# Mutating a minibinder against a Hymenobacter ABC system protein

The binder covered a mostly helical surface of its target, the middle component of a three-component ABC system from Hymenobacter. Aromatic and aliphatic side chains ran across this surface, with acidic and other polar residues around them.

Target sequence: MAQPNDKYLFNNTAIGLVGILSTLQKSNGIDIANFLLISPLLLHAETLKFLRTPNVRIRSIEEFLVKSPKTFINFPDRYESLLSMSFNCLTIAIEAGYLILNNNFVYPTEKLLKYKFHSKLGLRANELTKAAAKLAHLLAANSNTLYLNLRINL

Starting 68-residue minibinder: MATKEEVIKRIKKLRKQFDKSVKEVLKLLRRGASKEEIGKRIRKLVKIRQRELKSERELIKIIEKEAQ

Predicted structure:
């Protein structure tokens, strides 16, 4: 039986790509600072569970913090620990033609906009795609405001 | 033209440069640097990773020729 560490390491990059690409597919472009928030939000189990739930409506990160403050206690550590993976995913996605980096924004390409995430990608990938539109909406906010609320500069 | 060992050494050097660049971006974020300054550093970081990926493709071609 494969060890969880080997599966987890490979799954981090592949799952990170699904989370990032599905979120970007639902956006008109994301500020590069907000792009870095995708993985630490989506790859956290409690955050993903909250975002993928159909009956939960959250209009802002501020509202999310009020409704589920415990999910954000160690957010700065999660953000830092996932920076390298986020940059790896960004580079791979650019090389594969799914994203472009223009000035200070990351944009989906037509290749990504036409891409269809199938349920055959596995359970965890399907959960990420269900959360993606809500996350894209939350990350449309001003990056200075988001970073302040998430305590990343702490 | 480049040897297998030269390509491996280049890949290792580029991976170290990538790690250093990630730390530099983190420092910029922590001190509240401008979006323009952060974006410039991230574009540099992406270029470093792109060069490393190019070198990895070059290494694969060398290994494939040796397996002939």
């Amino acid at each position: 039986m494969a060890q969880p560490n080997d599966k987890y390491l490979f799954n981090n990059t592949a799952i990170g790509l699904v989370g990032i690409l599905s979120t970007l597919q639902k956006s008109n472009g994301i500020d590069i600072a907000n792009f870095l928030l995708i993985s630490p939000l989506l790859l956290h189990a409690e955050t993903l569970k909250f975002l993928r739930t159909p009956n939960v409506r959250i209009r802002s990160i501020e509202e999310f913090l009020v409704k589920s403050p415990k999910t954000f206690i160690n957010f700065p550590d999660r953000y830092e620990s996932l920076l390298s993976m986020s940059f790896n995913c960004l580079t791979i996605a650019i090389e594969a033609g799914y994203l472009i980096l223009n000035n200070n924004f990351v944009y989906p390409t037509e290749k990504l906009l036409k891409y269809k995430f199938h349920s055959k990608l596995g359970l965890r990938a399907n959960e990420l795609t269900k959360a993606a539109a809500k996350l894209a909406h939350l990350l449309a906010a001003n990056s200075n405001t988001l970073y302040l609320n998430l305590r990343i500069n702490l | 033209m480049a040897t297998k060992e030269e390509v491996i050494k280049r890949i290792k050097k580029l991976r170290k440069q990538f790690d250093k660049s990630v730390k530099e971006v983190l420092k910029l974020l922590r001190r509240g640097a401008s979006k323009e300054e952060i974006g410039k550093r991230i574009r540099k970081l992406v270029k470093i990773r792109q060069r490393e990926l190019k070198s990895e493709r070059e290494l694969i071609k060398i290994i494939e020729k040796e397996a002939q």

The binder's first helix lay along target Tyr79, Glu80, Leu83 and Phe87, while its second stretched from target Asp31, past Phe87, to Glu95. Each round mutated the current lead, initially this starting design. The structures and binding effects described here may be plausible, but all were computed and none measured.

Round 1. Lys54 to Arg, in the second helix, was predicted to be harmless but no improvement. Neither side chain made lasting contact with the target, and the charge was unchanged. The starting design remained the current lead.

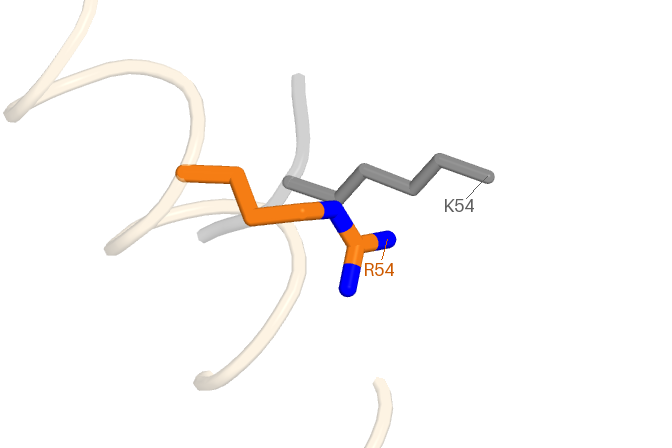
Lys54 to Arg, with the old side chain gray and the new one orange; target residues, blue in other close-ups, are too distant to appear. In every panel, a dashed line is a polar contact in that particular model; a bond that most other predictions lack is treated as absent in the text.

Round 2. Arg43 to Tyr with Leu45 to Gln gave a large predicted loss. Arg43 had rested against target Leu101 and hydrogen-bonded to the backbone of target Asn103, while Leu45 had touched target Phe87. Neither replacement could be placed reliably, and either might have been responsible.

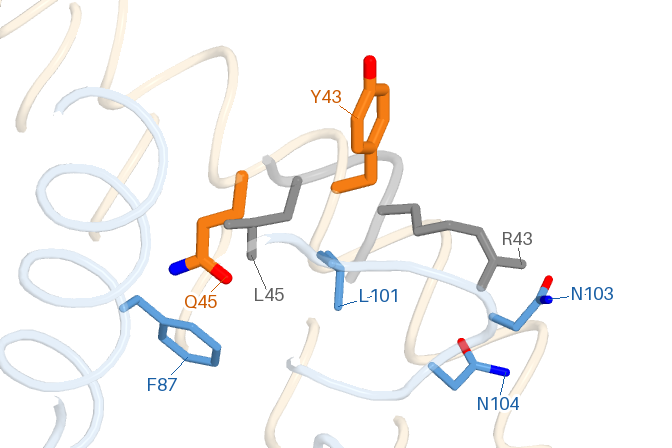
Arg43 to Tyr and Leu45 to Gln, with target Phe87, Leu101, Asn103 and Asn104.

Round 3. Val46 to Trp was computed to be strongly unfavorable. The valine had sat against target Leu90, and the variant had no dependable binding mode. An indole was probably too bulky for this part of the second helix's contact face.

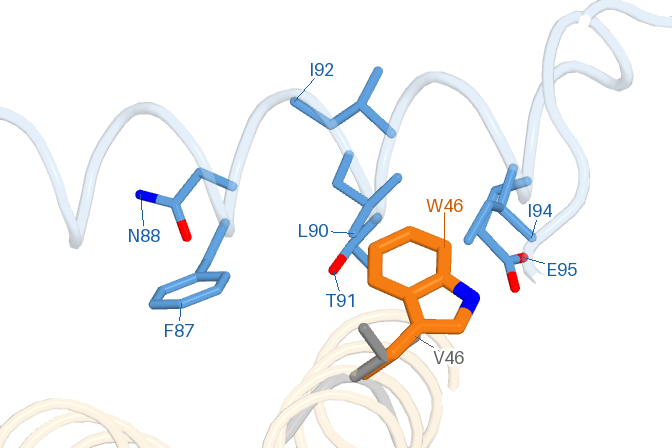
Val46 to Trp, overlaid on the earlier pose, with target Phe87, Leu90, Thr91 and Ile94.

Round 4. With Val22 to Lys, in the first helix, computed binding went down. Lysine still touched target Phe87, but the binder shifted and lost contacts with target Tyr79, Glu80 and Ser143. This suggested that a long, charged side chain was hard to accommodate on the hydrophobic patch.

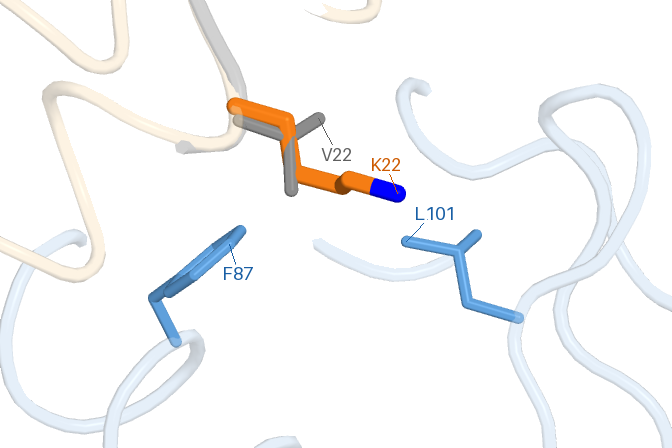
Val22 to Lys, with the old binder overlaid on the new pose beside target Phe87 and Leu101.

Round 5. Leu29 to Trp with Leu53 to Tyr underperformed badly in silico. Leu29 had lain against target Tyr79 and Tyr147, while Leu53 only grazed target Thr91 and Glu95. The variant's placement was uncertain, and this round alone could not separate the two mutations.

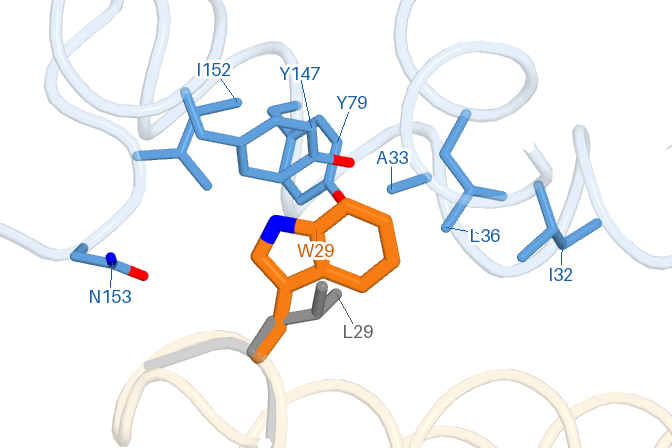
Leu29 to Trp, overlaid on the earlier pose, with target Leu36, Tyr79 and Tyr147.

Round 6. Leu29 to Met was predicted to be harmful. The side chain left target Tyr79 and Tyr147 for target Leu154, and binder Val25 came off target Phe87. A new backbone hydrogen bond between binder Lys35 and target Asn104 apparently did not repay the lost packing against aromatic rings.

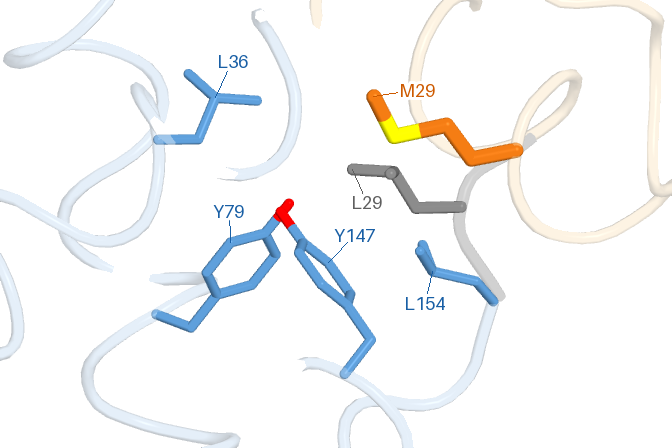
Leu29 to Met, with target Leu36, Tyr79, Tyr147 and Leu154.

Round 7. Leu26 to Phe brought a predicted loss. The ring kept leucine's contacts with target Glu80 and Leu83 and added target Tyr79. However, binder Arg30 lost its salt bridge to target Glu80 and binder Val46 left target Leu90, so the added bulk may have disturbed the seating of both helices.

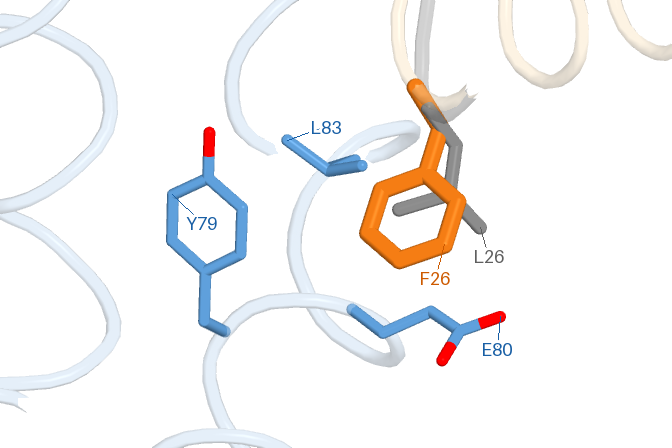
Leu26 to Phe, with target Tyr79, Glu80 and Leu83.

Round 8. Leu45 to Met sent computed binding sharply down. Leucine had leaned on target Phe87, whereas the methionine variant could not be positioned with confidence. Hydrophobicity alone seemed insufficient here, and the longer, more flexible side chain may have fitted poorly.

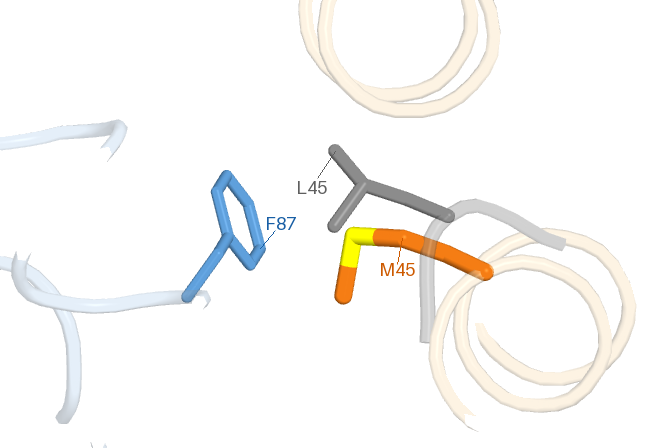
Leu45 to Met, with target Phe87.

Round 9. Leu26 to Asn with Leu29 to Trp was computed to be favorable, and the pair became the current lead. Asn26 stayed against target Glu80 and Leu83. Trp29 kept target Tyr79 and Tyr147, reached target Phe75, Pro76, Leu150 and Arg151, and hydrogen-bonded to the Tyr147 backbone. Binder Arg30 and Ala33 gained backbone hydrogen bonds to target Arg151 and Tyr147, respectively, although binder Lys35 lost its salt bridge to target Asp31. The indole plausibly filled an aromatic pocket better than leucine had, but the gain belonged to the pair.

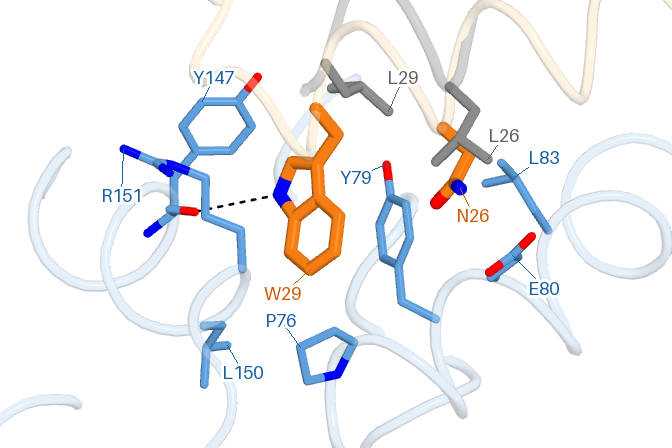
Leu26 to Asn and Leu29 to Trp, with target Pro76, Tyr79, Glu80, Leu83, Tyr147, Leu150 and Arg151.

Round 10. Leu53 to Tyr, alone this time, was predicted to be very harmful. Leucine had only brushed target Thr91, yet tyrosine left the binder without a reliable placement. So light a contact did not explain the result, but Tyr53 became the likelier culprit in round 5.

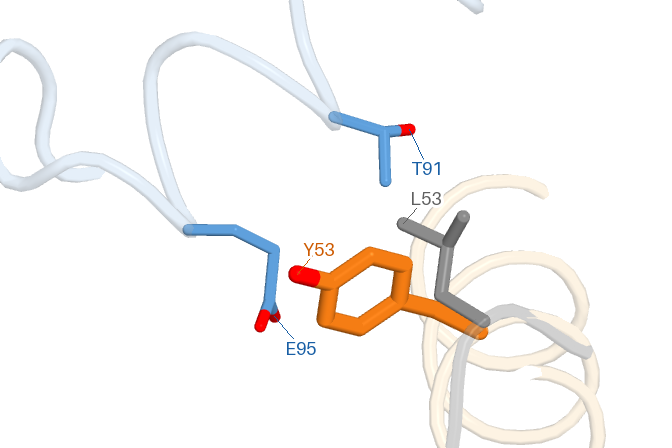
Leu53 to Tyr, overlaid on the earlier pose, with target Thr91 and Glu95.

Round 11. Arg49 to Trp underperformed by a wide margin in silico. Arginine had hydrogen-bonded to target Asn88 and lain along target Thr91. Tryptophan met target Phe87, Leu90, Thr91 and Ile94 and hydrogen-bonded to Thr91, but the binder moved. Despite new contacts elsewhere, binder Val22 and Val25 left target Phe87, and binder Trp29 lost its hydrogen bond. The ring seemed to find room at the first helix's expense.

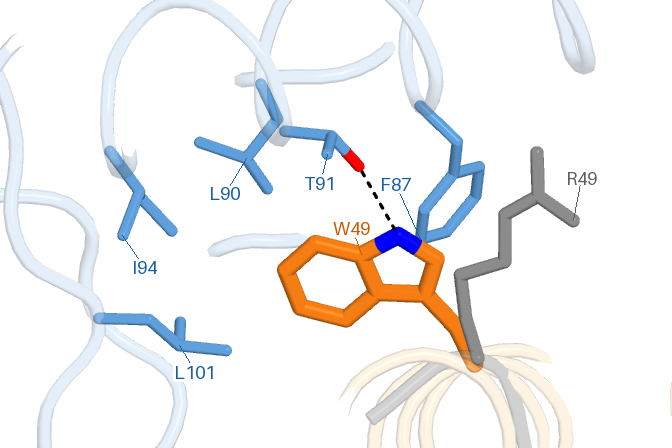
Arg49 to Trp, with the old binder overlaid on the new pose beside target Phe87, Leu90, Thr91 and Ile94.

Round 12. Lys35 to His, near the start of the second helix, produced a large predicted loss. Lysine had contacted target Asp31, Ala33 and Tyr147 and hydrogen-bonded to target Asn144. The variant bound in a different orientation, with His35 against target Thr91 and Ile92. Shorter and mostly neutral, histidine probably could not replace lysine at this polar edge.

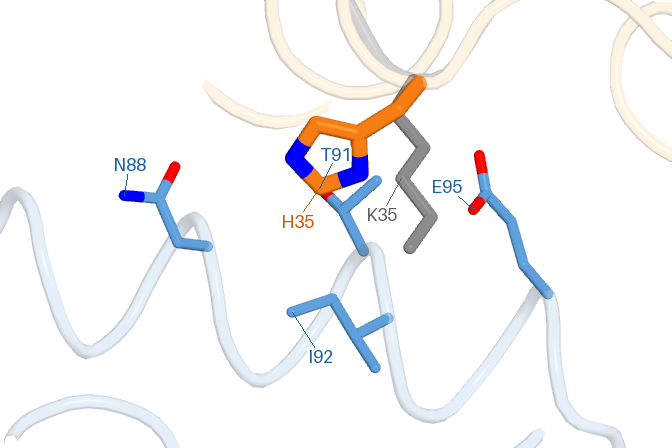
Lys35 to His, with the old binder overlaid on the new pose beside target Asn88, Thr91, Ile92 and Glu95.

Round 13. Ile38 to Leu outperformed the current lead in silico and was carried forward. Leucine kept the contact with target Ala33 and added target Tyr147, which also bordered binder Trp29. Farther along the second helix, binder Leu53 settled onto target Thr91. Moving the side chain's branch point outward likely helped it reach the tyrosine.

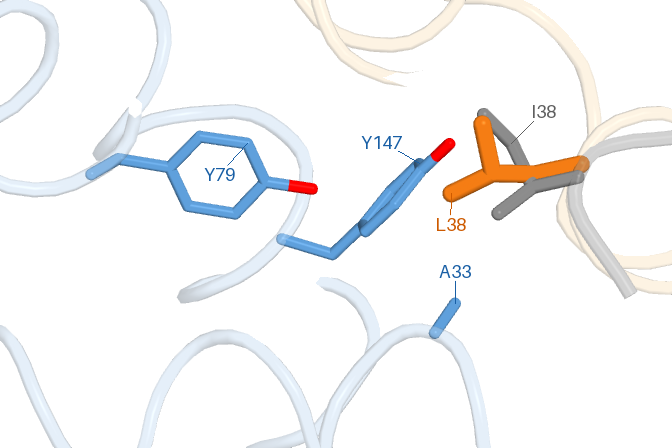
Ile38 to Leu, with target Ala33, Tyr79 and Tyr147.

Round 14. Leu53 to Tyr, now in the Leu38 background, was again computed to be strongly unfavorable. The side chain traded target Thr91 for target Asn142 as the binder shifted. Binder Phe18 lost target Ser84 and Phe87, and binder Val22 lost target Leu83. A large ring here appeared incompatible with the original seating.

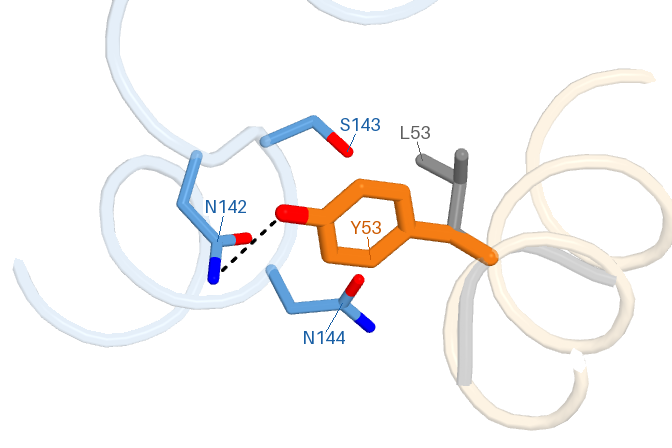
Leu53 to Tyr, with the old binder overlaid on the new pose beside target Asn142, Ser143 and Asn144.

Round 15. Leu45 to Thr gave a predicted gain and joined the current lead. Threonine still touched target Phe87, and binder Val46 now reached that ring too. Given the earlier losses with methionine and, in a pair, glutamine, a shorter side chain may have let the helix settle closer.

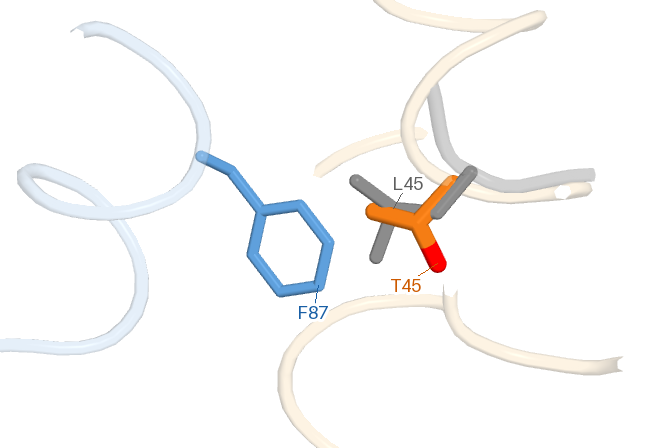
Leu45 to Thr, with target Phe87.

Round 16. With Trp29 to Gln, computed binding went down. Glutamine kept target Tyr79 and Tyr147 and added target Ile152, but gave up target Phe75, Pro76, Leu150 and Arg151. Binder Ala33, Leu38 and Val46 also lost contacts. Salt bridges to target Glu80 and Asp31 returned without compensating, which suggested that the indole's broad packing mattered more.

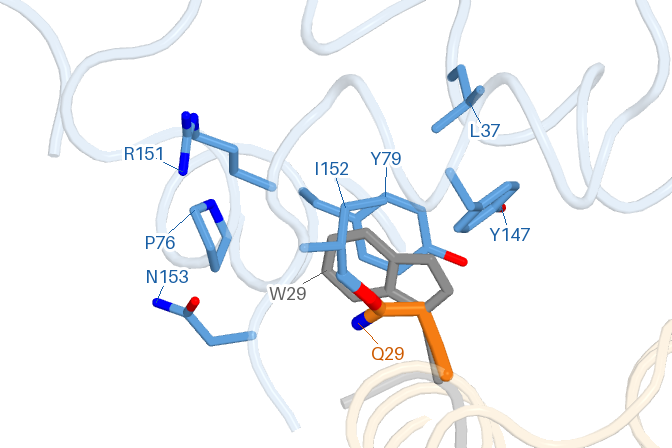
Trp29 to Gln, with target Pro76, Tyr79, Tyr147, Arg151 and Ile152.

The best design overall came from round 15 and carried Leu26 to Asn, Leu29 to Trp, Ile38 to Leu and Leu45 to Thr. It far outperformed the starting design in silico, with a confidently predicted interface.

Final sequence: MATKEEVIKRIKKLRKQFDKSVKEVNKLWRRGASKEELGKRIRKTVKIRQRELKSERELIKIIEKEAQ

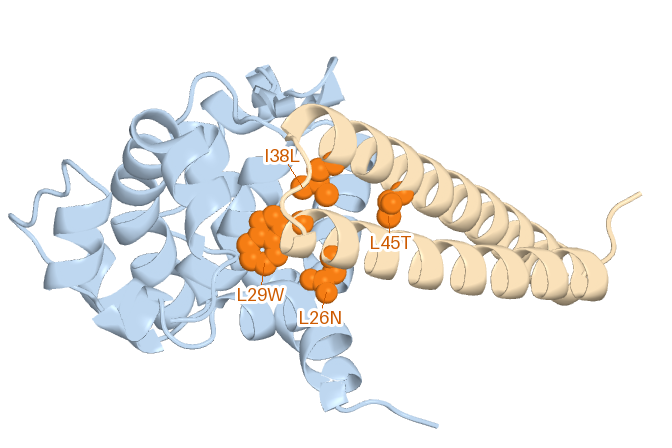
The final complex, with the target pale blue, the binder pale orange and the mutated side chains as orange spheres.

Against this target, the predictions favored covering two aromatic patches at once. The pocket around target Tyr79 and Tyr147 preferred a broad ring, binder Trp29, with Leu38 nearby; Asn26 accompanied the tryptophan but was never tested alone. Target Phe87 was covered by binder Phe18, Val22, Val25, Ile42, Thr45 and Val46, with compact side chains favored at 22, 45 and 46. Around these patches, the predictions favored keeping the long, hydrogen-bonding Lys35 and Arg49 of the binder. They argued against lysine at binder position 22, long side chains at 45, and large rings at 26, 46, 49 or 53, where any local packing gained tended to cost contacts elsewhere.